Interviewer: The target is a STAS domain-containing protein from an unclassified Neptuniibacter: MMDANSVLAMPEELSIANVTEWQQKLGNYLNSVDSVVLDGAQLSRVDTAALQLLTAFCLKAQNLQKSVEWKNPSDSLVKTACQLGLEKTLSLKND

The starting nanobody, numbered sequentially, is: QVQLVESGGGLVQPGRSLRLSCAASGYTGSILGMAWYRQAPGKQRELVASILPLWPNDYADSVKGRFTISRDNGKNTVYLQMNSLKPEDTAVYYCNVNGPDYWGQGTQVTVSS

Predicted complex (target, then binder):
């Protein structure tokens, strides 16, 4: 039985090397929950492909009217998102 | 700074076609996702179609097979081809880029029986 409020733990590295695998994991997770909670405690290395994947995922969640929240986003993830103008899109902007 | 300009709306008879365009300008970041939403009088805004990297295009059930979203990456322009229009498609159509950040002002589509 899938917990509708489960947290998805992100990997230490998200990059071109694993975006295909993680697209499938994120897609499956999105279909199984009512709201998205991503745990970024381990996530320390991201590249452009990872940001494209995360952006597309967050937009897809928005299309399905599912909220997105982060637990423990790393400083490097937040800084990179801000430099690219994606902090609001990725739900990394503090209000 | 960022401007989204929708065009191509109008008044048409049922069964006809329209092609909407949305040009994005002044955006300095990466445009990764683009979408069309619509809002009919007295209703909430709903997703019509989206084009996202790494996923197939999404369409509302009510427009599948009739509408096609596409984009021109060289000009930061997204299109919505709307075929076999029905009176139920009457709405203001809005262009959206990268989710909550950027929306256009909308273009009216009216399908009159």
């Amino acid at each position: 039985m899938m917990d509708a409020n489960s947290v998805l733990a992100m990997p230490e590295e998200l990059s071109i090397a694993n975006v295909t695998e993680w697209q499938q994991k994120l897609g499956n997770y999105l279909n199984s929950v009512d709201s998205v909670v991503l745990d970024g405690a381990q996530l320390s290395r991201v590249d452009t492909a990872a940001l494209q994947l995360l952006t597309a995922f967050c937009l897809k969640a928005q299309n399905l009217q599912k909220s997105v929240e982060w637990k423990n986003p790393s400083d490097s993830l937040v800084k990179t998102a801000c430099q690219l103008g994606l902090e609001k899109t990725l739900s990394l902007k503090n209000d | 700074q960022v401007q989204l300009v929708e065009s191509g709306g109008g008044l048409v008879q049922p069964g006809r076609s329209l092609r909407l365009s949305c040009a994005a300008s002044g955006y300095t970041g990466s445009i990764l996702g683009m979408a069309w939403y619509r809002q009919a009088p007295g209703k909430q805004r709903e997703l019509v179609a989206s084009i996202l990297p790494l996923w197939p295009n999404d369409y509302a059930d009510s427009v599948k097979g009739r509408f096609t979203i596409s984009r021109d990456n060289g000009k930061n322009t997204v299109y919505l081809q709307m075929n076999s229009l029905k009176p139920e498609d009457t709405a203001v159509y809005y262009c959206n880029v990268n989710g909550p950040d950027y929306w256009g002002q909308g273009t009216q589509v009216t399908v009159s029986s």

Designer: Every structure and outcome here is a prediction, with no affinity measurement behind it.

Interviewer: The first design is P53V+L54F. Binder P53 rests on target A56, while L54 contacts target L53 and hydrogen-bonds through its backbone to Q23. What happens?

Designer: The modelled interface improves, and this becomes the baseline. V53 makes only glancing contact, but F54 keeps leucine's interactions and adds target V19 and Q52. The broader ring probably covers this helical patch better, though neither mutation is tested alone.

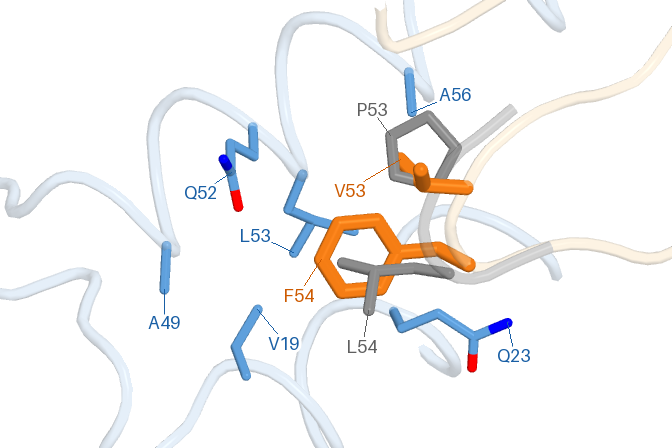
P53V+L54F near target V19, Q23, L53 and A56, with old side chains gray, new ones orange and target residues blue. Each close-up shows one of several predicted models, with close polar atoms joined by dashes; the description keeps to bonds found in a majority of the models.

Interviewer: Binder G33 grazes target L59. What about G33F+F54L, which also replaces the ring beside target V19?

Designer: The pair is predicted to destabilize the complex severely. No reliable pose emerges, so contacts cannot explain why.

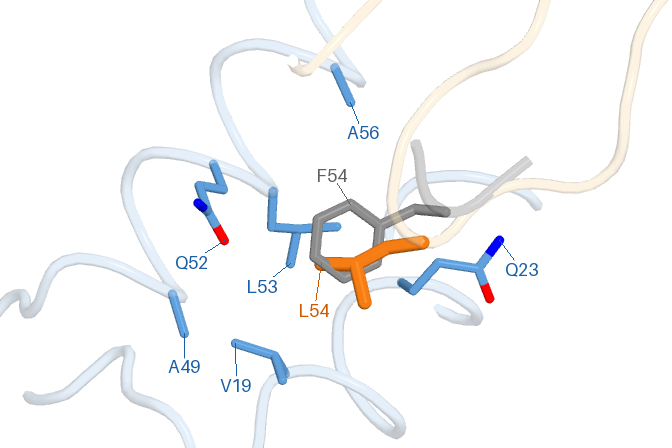
F54L beside target V19, Q23 and L53.

Interviewer: And N98I+G99A? Binder N98 has a backbone hydrogen bond with target T89, and G99 brushes L59 and Q62.

Designer: The modelled interface deteriorates sharply, leaving the binder's placement uncertain. The loop may need a shape this pair disfavors.

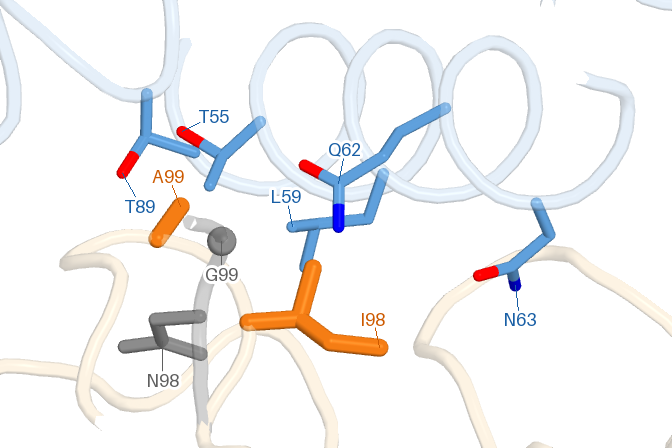
N98I+G99A overlaid on the earlier pose, near target L59, Q62 and T89.

Interviewer: Binder W55 lies against target Q23, L53, A56, F57 and K60. How does W55F fare?

Designer: Predicted stability is about unchanged, and the baseline keeps tryptophan. Phenylalanine retains those partners except Q23, and binder D58 packs against K60. A smaller aromatic apparently suffices on this largely nonpolar patch.

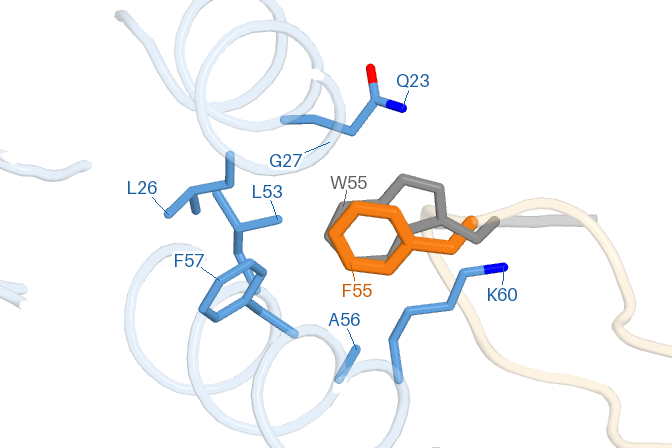
W55F among target L53, A56, F57 and K60.

Interviewer: What of L52Y+D58N? Binder L52 contacts target L59 and K60, and D58 forms a salt bridge with that lysine.

Designer: Strong destabilization is predicted, without a dependable pose. Tyrosine might crowd the helix and asparagine removes a charge, but their effects cannot be separated.

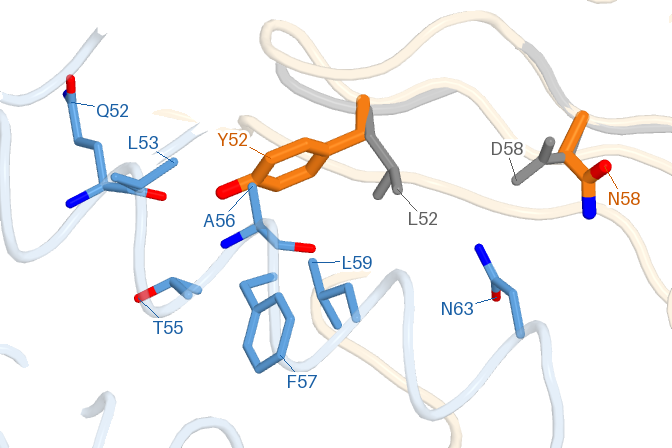
L52Y+D58N overlaid on the earlier pose, near target A56, L59 and N63.

Interviewer: Binder Y27 skims target L86, and F54 covers the V19 patch. What does Y27M+F54Y do?

Designer: The modelled interface holds roughly level, so the baseline stands. M27 has no lasting contact, while Y54 still reaches target V19, Q52 and L53, suggesting either ring fits. Binder D58 loses its salt bridge, which may therefore be dispensable.

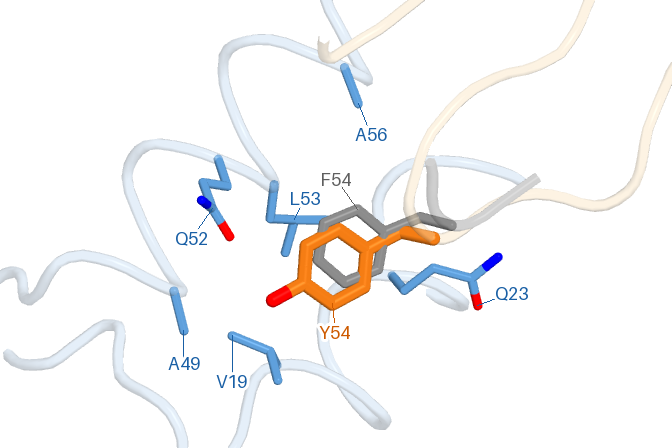
F54Y beside target V19, Q52 and L53.

Interviewer: And G99R, at the glycine lightly touching target L59 and Q62?

Designer: It is predicted to leave stability much the same, and is not kept. Arginine finds no steady partner, perhaps facing solvent, though binder P100 now meets target Q62.

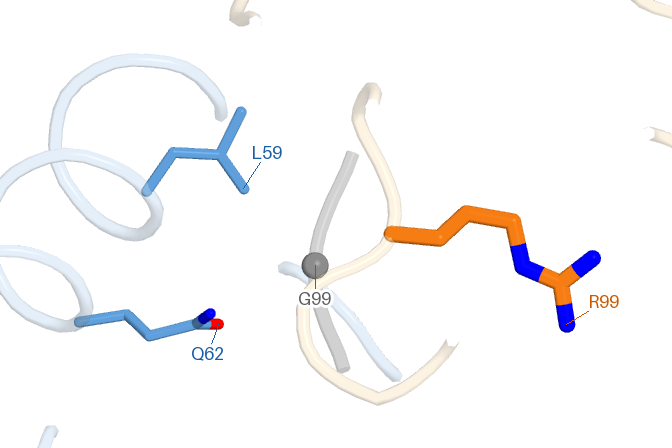
G99R near target L59 and Q62.

Interviewer: F54L+D101S changes the ring on target V19 and an aspartate salt-bridged to target K88. What follows?

Designer: The modelled interface deteriorates. Leucine falls short of V19, and serine makes no consistent contact. Either loss could be responsible.

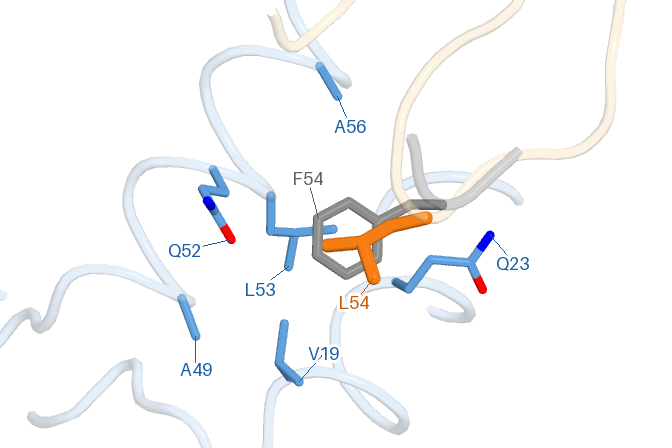
F54L near target V19, Q52 and L53.

Interviewer: What about G99Y, again at the glycine brushing target L59 and Q62?

Designer: That is predicted to destabilize the complex. Tyrosine gains contact with target L86, so the contacts offer no clear explanation.

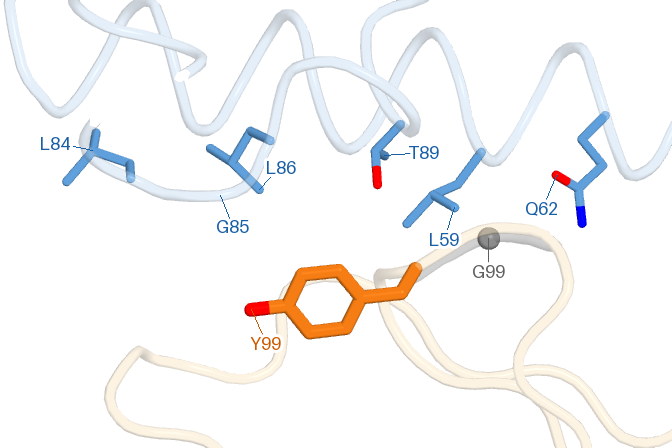
G99Y near target L59, Q62 and L86.

Interviewer: Binder S30 just reaches target Q52, while F54 spans V19, Q23, Q52 and L53. How does S30T+F54H compare?

Designer: The modelled interface deteriorates greatly. Threonine remains peripheral, and histidine keeps only the backbone bond to Q23 and packing with L53. Its smaller, more polar ring plausibly suits this patch poorly, although S30T may contribute.

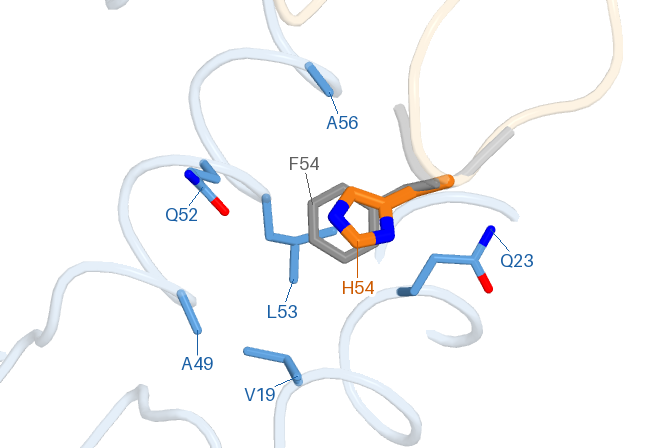
F54H beside target V19, Q23 and L53.

Interviewer: And S30K+G33V, where the old residues graze target Q52 and L59, respectively?

Designer: Together they are predicted to destabilize the complex markedly. Lysine has no stable contact, while valine presses against target T55, A56 and L59. Branching so near the backbone might crowd the helix, but the lysine could also be responsible.

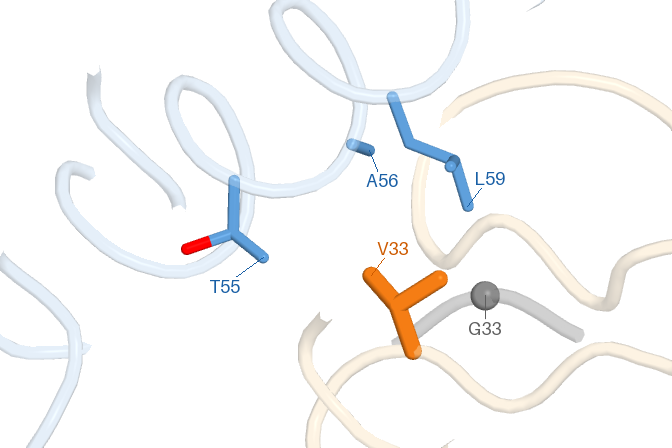
G33V against target T55, A56 and L59.

Interviewer: D58K+G99N changes the salt-bridge partner of target K60 and the glycine near target Q62. What is the result?

Designer: The modelled interface deteriorates badly, with no trustworthy pose. Repulsion between the new lysine and K60 is one possible cause.

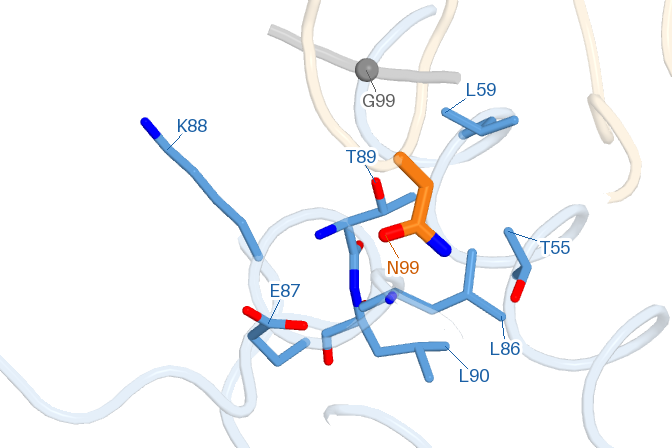
G99N overlaid on the earlier pose, near target L59, L86 and T89.

Interviewer: What does G33Q do, at the glycine skimming target L59?

Designer: It is predicted to stabilize the complex, and joins the baseline. Glutamine lies along L59 and hydrogen-bonds to target N63, probably because its flexible chain carries an amide far enough. Binder S30 also gains a hydrogen bond to target Q52, and binder L52 and F54 settle against target A56.

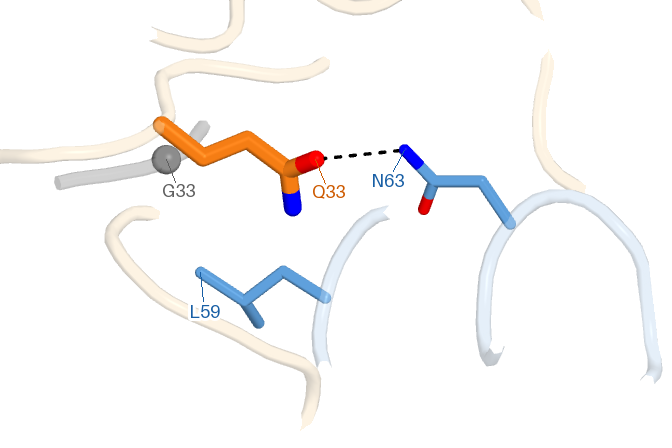
G33Q beside target L59 and N63.

Interviewer: Binder W55 now contacts target G27 alongside its earlier partners, and D101 only brushes target K88. What about W55V+D101N?

Designer: A large destabilization is predicted, and the pose is unresolved. Valine probably cannot fill the space an aromatic ring covers, though the lost charge may matter too.

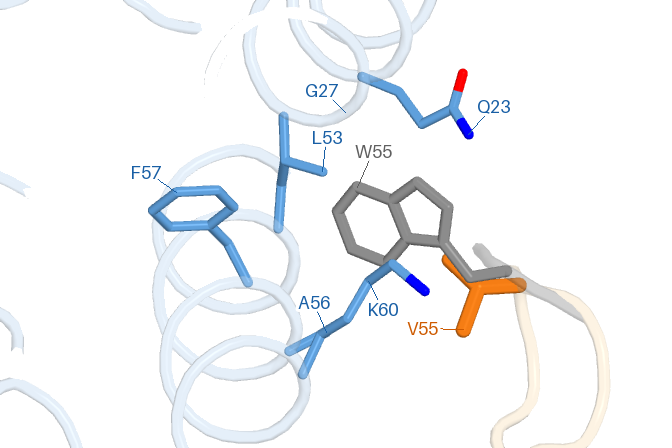
W55V overlaid on the earlier pose, near target G27, L53, F57 and K60.

Interviewer: Binder S50 hydrogen-bonds to target N63, while N57 has no regular partner. How does S50Y+N57D turn out?

Designer: The modelled interface improves, and both mutations enter the baseline. Tyrosine trades the hydrogen bond for packing against N63, and D57 still lacks a steady contact. Extra buried surface or longer-range attraction to target K60 could explain the gain.

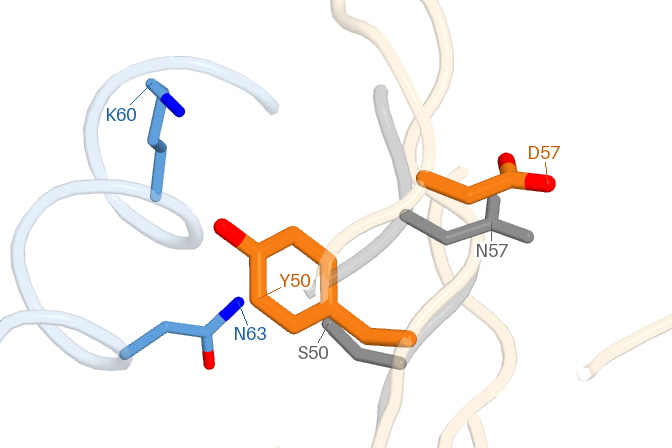
S50Y+N57D near target K60 and N63.

Interviewer: With binder Y50 on target N63, and N98 now grazing target L59, what does Y50H+N98V do?

Designer: The modelled interface deteriorates steeply. The pose shifts, both new residues meet L59, and binder D58 and Y59 hydrogen-bond to N63. Binder S30, L32 and Q33 lose their respective contacts with target Q52, T55 and L59, which likely outweighs those additions.

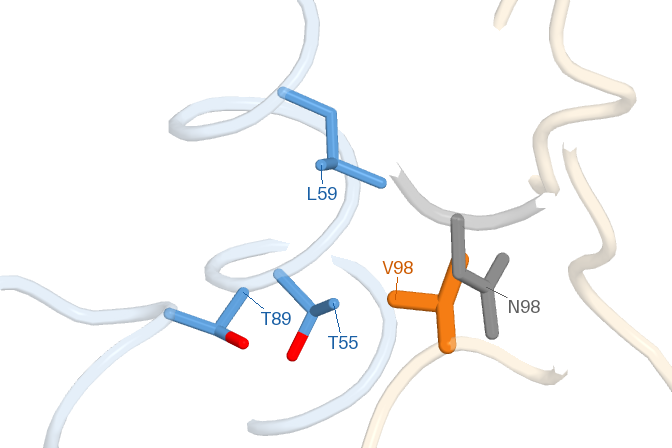
N98V near target T55, L59 and T89.

Interviewer: Which design is best overall?

Designer: The one carrying G33Q+S50Y+P53V+L54F+N57D, whose confidently modelled interface improves greatly on the start: QVQLVESGGGLVQPGRSLRLSCAASGYTGSILQMAWYRQAPGKQRELVAYILVFWPDDYADSVKGRFTISRDNGKNTVYLQMNSLKPEDTAVYYCNVNGPDYWGQGTQVTVSS

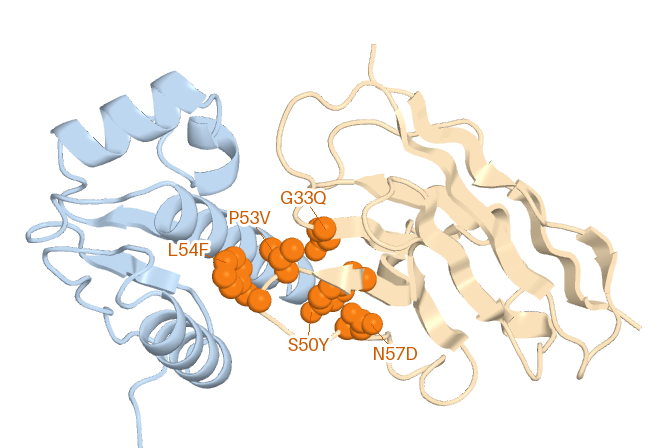
The final complex, with the target pale blue, the binder pale orange and mutated side chains as orange spheres.

Interviewer: What does this target want from a binder?

Designer: The predictions favor aromatic cover for its helical face: phenylalanine or tyrosine at binder position 54, reaching target V19, and tryptophan or phenylalanine at 55, over target L53, A56 and F57. Binder L32 and L52 add nonpolar packing alongside. Glutamine at 33 is the one individually demonstrated gain in the models, engaging target L59 and N63, and binder Y50 is favored together with D57. At the edges, binder S30 hydrogen-bonds to target Q52, and binder D101 pairs with target K88.

They disfavor tyrosine at binder position 99. From paired mutations, and so less certainly, they also argue against leucine or histidine at 54, valine at 55, valine or phenylalanine at 33, tyrosine at 52, lysine at 58 and branched hydrophobic residues at 98.